Q: A tyrosine in a loop, close to a helix carrying leucine and charged side chains, marks this site on a spore coat protein from a Spirochaetales bacterium. The binder is a 63-residue minibinder.

Target: MIAVFLQARIDSSRLPGKALLPIRGKPMVQVVMERLRMISADRYVLVTDGEGKRQFSPLATGIGFEVFEGSKEDVLGRFCRAIEAYKPKTVIRATGDNPLVSWELANRILADHLKLRADYSALQGMPLGLGVEVVQASALLQAEKETLDPYDHEHVTPYLYRNPHKFYLHRPLVDLEYRSRSRVTVDTEEDYRRVEWIYRQLGAMEMPGLDDLMPLLRGIEEP

Starting binder: MIIEIFIFEYKYYYYGEYHYYYLLVIAIRDDDGNFINSKQFEAFEDNYDEELKKAIEFIKEYL

Predicted complex (target, then binder):
Amino acid sequence: MIAVFLQARIDSSRLPGKALLPIRGKPMVQVVMERLRMISADRYVLVTDGEGKRQFSPLATGIGFEVFEGSKEDVLGRFCRAIEAYKPKTVIRATGDNPLVSWELANRILADHLKLRADYSALQGMPLGLGVEVVQASALLQAEKETLDPYDHEHVTPYLYRNPHKFYLHRPLVDLEYRSRSRVTVDTEEDYRRVEWIYRQLGAMEMPGLDDLMPLLRGIEEP
Amino acid sequence: MIIEIFIFEYKYYYYGEYHYYYLLVIAIRDDDGNFINSKQFEAFEDNYDEELKKAIEFIKEYL
């Protein structure tokens, strides 16, 4: 059983309310969920806190996401409680600040992960904000038991990729045609305007894929 | 000791031509299937044999 866990909160210190900012008329978190629904998984779960559950549930249920409420501050713990509730073997971790997340790359790294029986898999070298992380549920449960570092509890996966002697890591470079230094995560108002502009350039295209995006993403590379 | 060998082939465009990039993945597991170690070797068409030799040397550490 494969589950997509979307990590999102309503709070944002650098850009208040960013999850609800409109992208072509839709809240950003809705855009993220719609793109994640294209990933080949069995379940799709918004993993959030109490305020997030109240604010996001109407959007999530309309898109086929279940909503799991857990700890506001202990995100690794929140993921582990969701693992206990949904009992996936494989978790695809995504964050709500990536409105250009690529289901194509996600499905590709998922296939690698399952074939290798890896503990942690992630593509490298594509624009920042297109990727997801694929993890074994058992590896996250082990990480929660072993690490006391607040950094690991806030960011979920660092204990895995920082311990290559304990965990089977698969971190290949993406194909050359998708390599770019561009950044399309949304943390600031400037980030939001950049992503909103990208979506406007796509016109009426409802669900742009990598081949639609890459020309625009290469045009905005940071030096 | 179980030694798993995977070869991934990636096709990409570069200056109007198809090119190939390979990823050689070696995983070592104990007889019960538990993870022991792994190593990845990135190869292109012109250095594939060299990277294959490196992968074989890694395997030999567990024979």

How do they meet?

A: Every structure and outcome here is computed, with no affinity measured. Three binder strands and a loop face the target, covering that tyrosine, Y168, and the helix bearing D112, K115 and L116. Each variant is compared with the parent sequence, the best design up to that point.

Q: The binder's E4 forms a salt bridge with target R117, and its F8 rests on D112, K115 and L116. E4Y with F8L: keep or toss?

A: Toss; predicted binding is far worse. No reliable pose emerges. Losing the charge pair or the broad ring could be responsible, and this variant cannot separate the two.

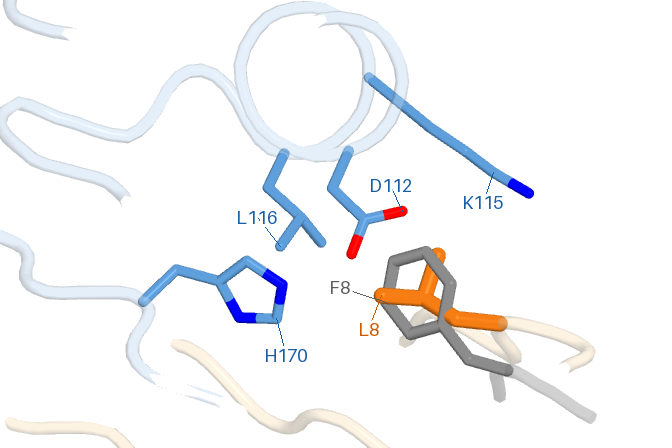
F8L near target D112, K115, L116 and H170, with the old side chain gray, the new one orange and target residues blue. Here and below, any dashes link polar atoms that lie close in one sampled model; only those that persist from model to model count as bonds in the text.

Q: Binder E42, on the third strand, only grazes target L173. Where does E42Q land relative to the parent sequence?

A: On par in the predictions, so the parent stays. Glutamine grazes L173 too, suggesting that the charge matters little in this design.

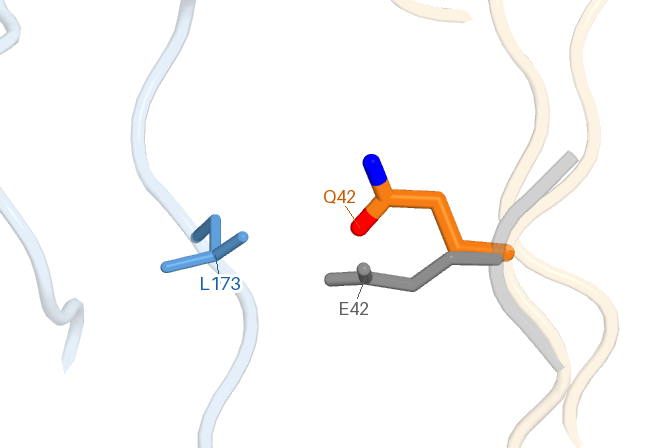
E42Q beside target L173.

Q: Back to binder F8, lying against the target helix at D112, K115 and L116. Any binding penalty from F8R?

A: Yes, a large predicted penalty, and no dependable pose. Arginine could in principle pair with D112, but it also brings positive charge toward K115 and covers L116 poorly. Both variants that remove this ring fare badly, which suggests a need for a broad nonpolar face.

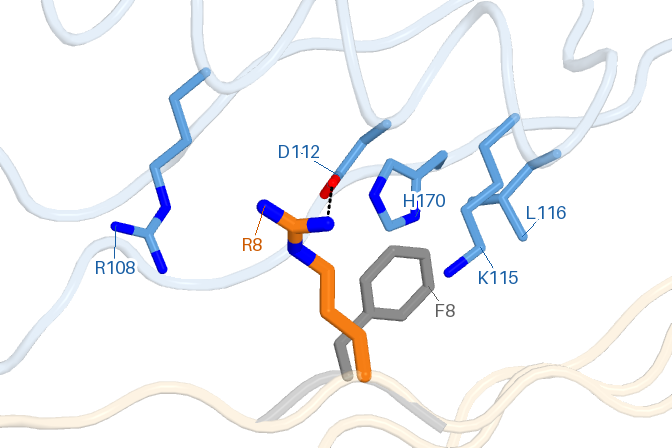
F8R with target R108, D112, K115, L116 and H170.

Q: Binder Y10 leans on target R108 and hydrogen-bonds to D112, while H19 has no steady partner. What do Y10R and H19K together do to binding?

A: Improvement, as predicted, and this becomes the parent sequence. R10 forms a salt bridge with D112, despite the like charge of R108 nearby, and K19 makes no lasting contact. Elsewhere, binder Y21 now packs on target L176 and hydrogen-bonds to its backbone, and Q40 meets P172, while F35 leaves K166. The salt bridge is a plausible cause, but neither substitution is tested alone.

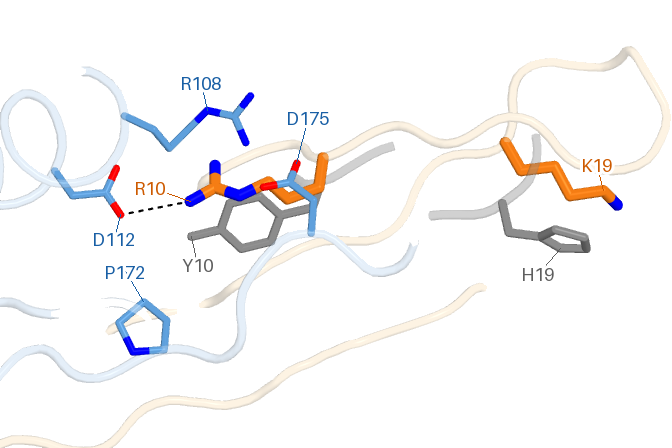
Y10R and H19K, with target R108, D112, P172 and D175.

Q: Binder K11 just brushes target D175 and E177. Does the binder attach better after K11L?

A: No, it is predicted to attach less well, so K11 stays. Leucine brushes only D175. Binder Y21 loses its hold on L176 and L23 leaves P172, although V25 gains Y168 and F35 regains K166. Lysine may help position the sheet through loose attraction to those acidic residues.

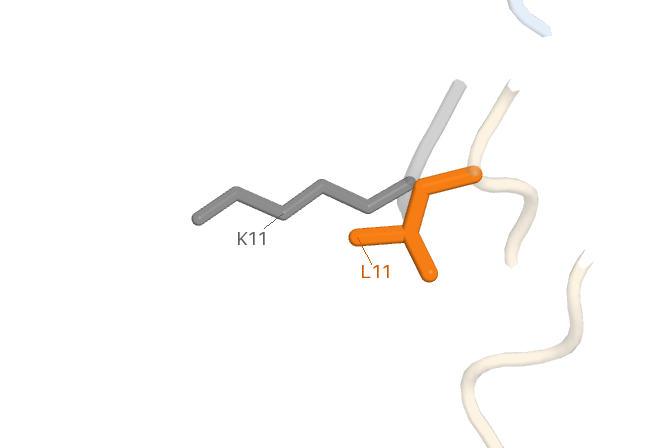
K11L, with no target residue close enough to be drawn.

Q: Binder Q40 hydrogen-bonds to target H170 and sits against P172. Keep or toss Q40N?

A: Keep; predicted binding improves, and N40 joins the parent sequence. Asparagine, one methylene shorter, makes only glancing contact with H170 and P172. The contacts do not explain the gain, but they caution against assuming that every hydrogen bond is worth preserving.

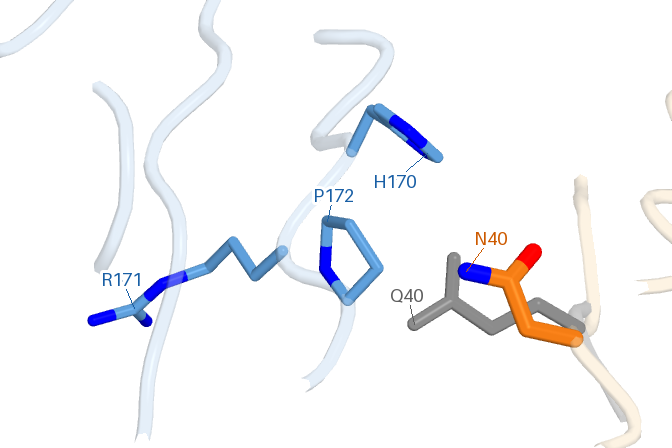
Q40N near target H170, R171 and P172.

Q: F35, in a binder loop, nestles against target F167 and Y168. Where does F35L land?

A: Far below the parent sequence, with no convincing pose predicted. Leucine is still hydrophobic, but it lacks the flat face that probably suits these aromatic neighbours.

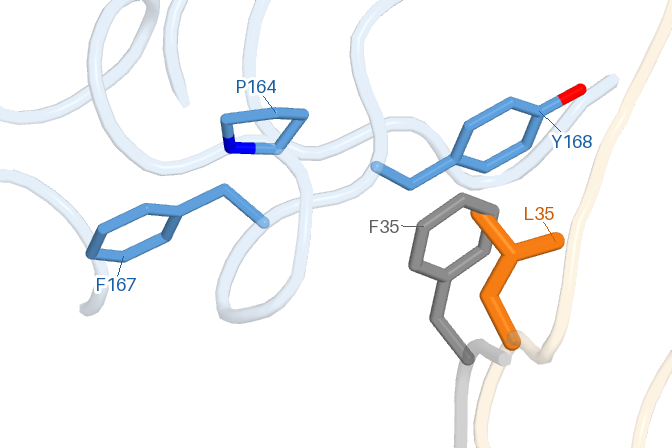
F35L with target P164, F167 and Y168.

Q: Now F35L, at that same aromatic pair, is combined with F44M, where the binder's phenylalanine skims target L176. Any penalty?

A: Yes, a heavy one in the predictions. There is a pose this time: M44 packs on L176, and L35 reaches Y168 but not F167. Binder A27 also loses Y168, and R29 loses its hydrogen bond to the R117 backbone. Methionine does not rescue F35L, though its effect alone is unknown.

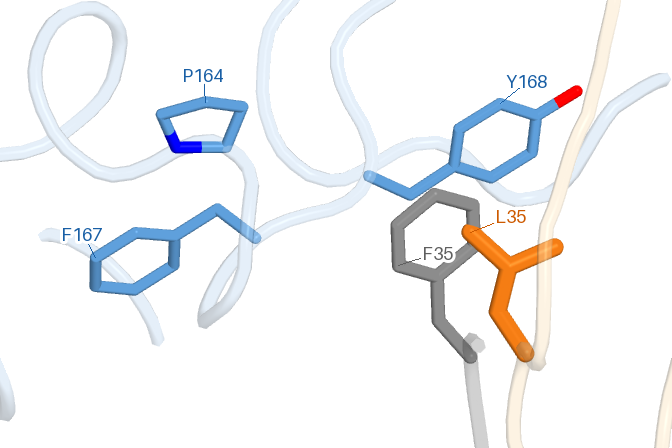
F35L in the double variant, with target P164, F167 and Y168.

Q: Binder A27, on the second strand, touches target Y168. A verdict on the consequence of A27I?

A: Improvement, by the calculations, and I27 is carried forward. Isoleucine contacts both L116 and Y168, although binder L23 no longer packs on P172. The larger nonpolar side chain probably fills space between the target's helix and loop, and its branched shape suits a strand.

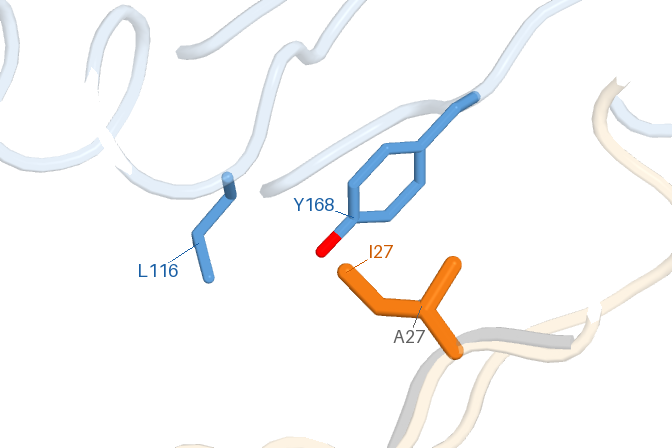
A27I with target L116 and Y168.

Q: Binder L23 and N40 each lie at the fringe of target H170 and P172. Is attachment stronger with L23Q and N40R?

A: No, it is expected to be far weaker, and no pose is credible. Glutamine makes a nonpolar position polar, while arginine adds length and charge where shortening helped. Either or both could be at fault.

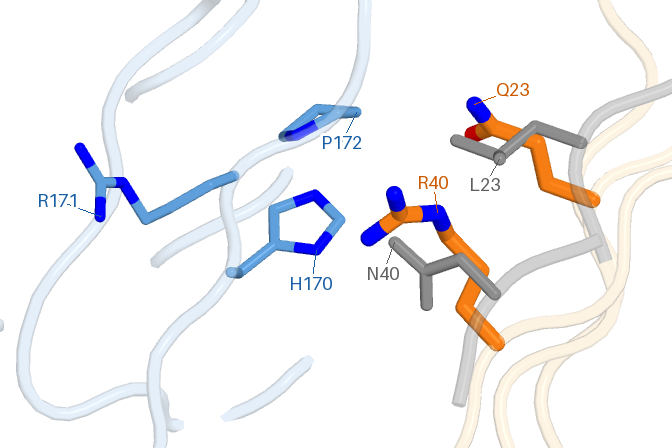
N40R and L23Q near target H170, R171 and P172.

Q: Take binder L23 by itself, with its faint contact to H170 and P172. L23V: keep or toss?

A: Toss; modelled binding worsens sharply. Valine has no steady target contact, and binder Y21 loses its hydrogen bond to the L176 backbone. Leucine's reach may support the neighbouring interface more than its own light contacts suggest.

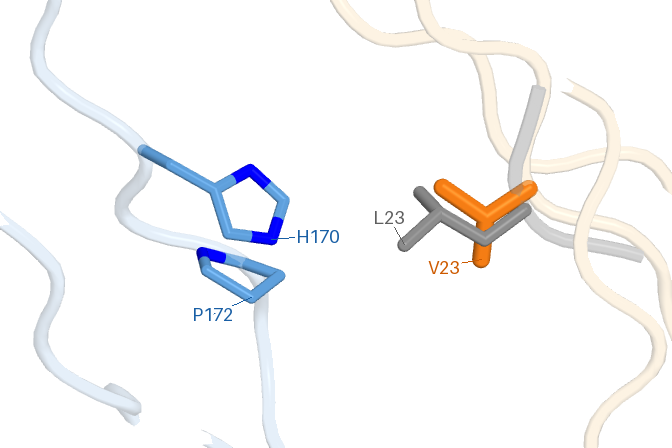
L23V beside target H170 and P172.

Q: Binder I27 spans target L116 and Y168. Where does I27W stand against the parent sequence?

A: Far beneath it in the predictions, without a trustworthy pose. Since isoleucine beats both alanine and tryptophan, the space probably has a limited size, which the rigid indole exceeds.

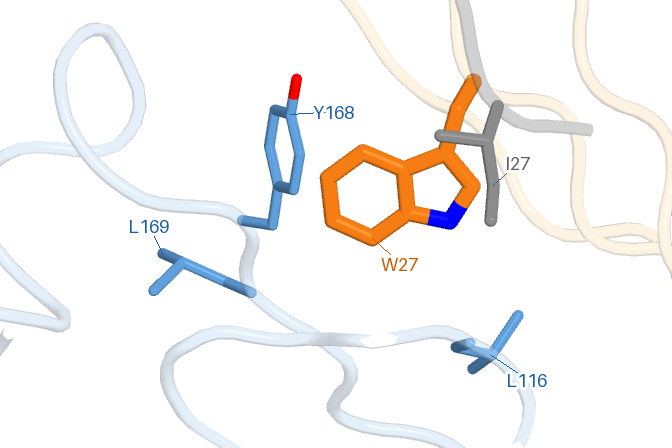
I27W with target L116, Y168 and L169.

Q: Binder R29 hydrogen-bonds to the backbone of target L116 and R117, while sitting close to R117's positive charge. Is there a cost to R29A?

A: Yes, a steep predicted cost. Alanine makes no stable contact with the target. The backbone hydrogen bonds at the end of the helix apparently outweigh any repulsion between the arginines.

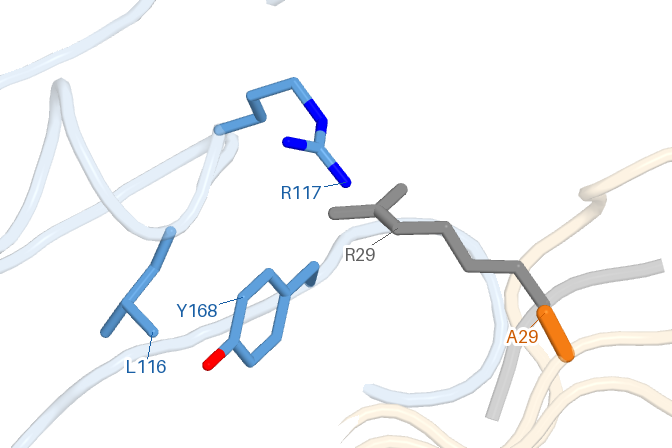
R29A with target L116, R117 and Y168.

Q: Binder Y12 lies against target L176. What verdict describes the effect of Y12E?

A: Decline, and the predicted drop is large. The variant finds no reliable pose. A charged carboxylate is probably a poor substitute for an aromatic ring against leucine.

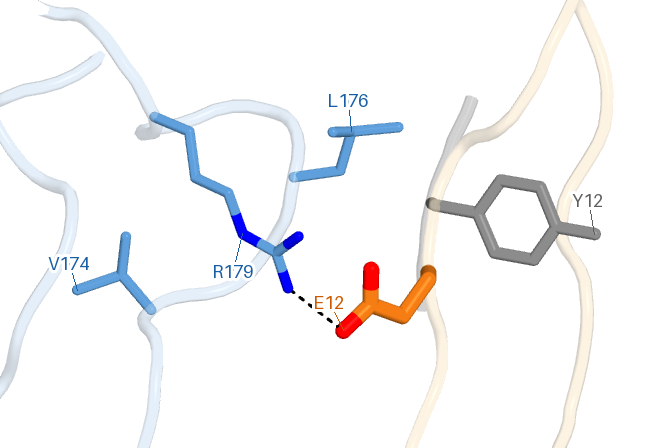
Y12E near target V174, L176 and R179.

Q: Binder V25 packs against target L116, and R29 holds the backbone of L116 and R117. Does the binder attach better with V25A and R29H?

A: No, predicted attachment is much poorer, and the pose is uncertain. Alanine offers less nonpolar surface, and histidine may be too short to reproduce arginine's hydrogen bonds. The result agrees with R29A, but leaves the share due to V25A unknown.

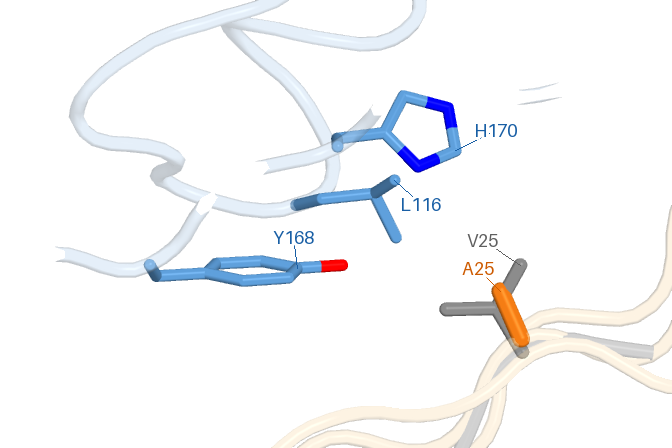
V25A, with the variant laid onto the earlier design's pose, near target L116, Y168 and H170.

Q: Binder E4, early in the first strand, pairs with target R117. Keep or toss E4P?

A: Either; predicted binding is about unchanged, so the parent sequence stays. Proline has no steady target contact. Binder R10 gives up its salt bridge with D112, instead hydrogen-bonding to the L173 backbone and packing on D175, near the like charge of R179. The E4 salt bridge seems dispensable, unless that shift compensates. This points toward F8L in the earlier E4Y and F8L pair, without isolating it.

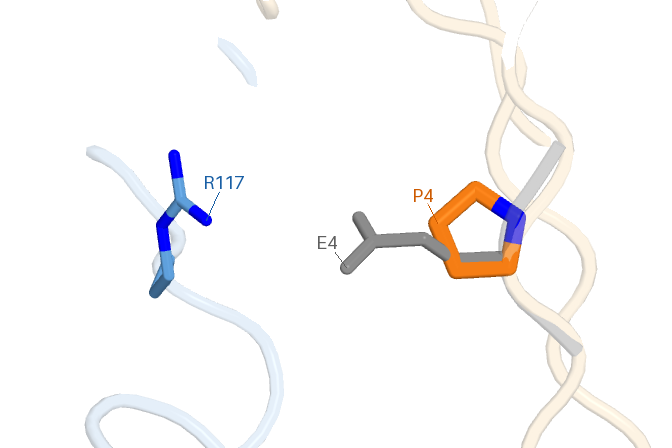
E4P beside target R117.

Q: Which design comes out best overall?

A: The one carrying Y10R, H19K, A27I and Q40N. It is predicted to bind far better than the start, with a confidently modelled interface.

Final binder: MIIEIFIFERKYYYYGEYKYYYLLVIIIRDDDGNFINSKNFEAFEDNYDEELKKAIEFIKEYL

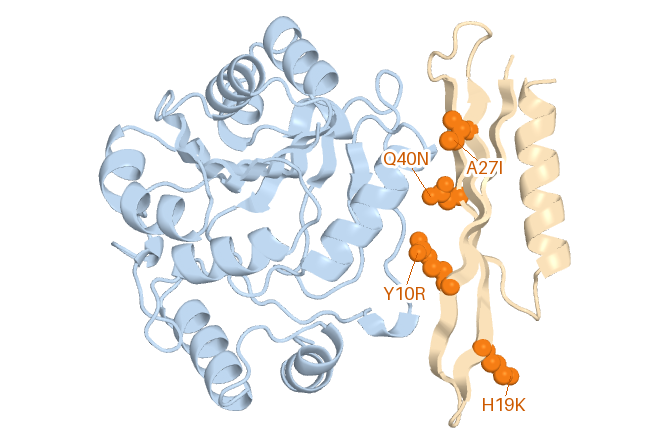
The final complex, with the target pale blue, the binder pale orange and the side chains that differ from the start as orange spheres.

Q: What does this target want from a binder?

A: The predictions favor nonpolar cover for target L116 and Y168. Binder F6, F8 and V25 meet L116, I27 bridges both residues, and F35 lies on F167 and Y168. Positions 8 and 35 appear to need aromatic rings, and position 27 a medium-sized hydrophobic side chain. Target L176 offers a second patch, covered by binder Y12, Y21 and F44, though F6 and Y21 are never varied.

Around those patches, the predictions favor R29 for backbone hydrogen bonds, the short N40, and L23 and K11 despite their light contacts. R10, which arrives together with K19, pairs with target D112 and D175 in the final model. Binder E4 pairs with R117 and E42 with R179, but E4 tolerates proline, and E42 tolerates glutamine in the starting design.

The changes to avoid, on these predictions, are charge at positions 8 and 12, leucine at 11 or 35, tryptophan at 27, and shorter side chains at 23 or 29.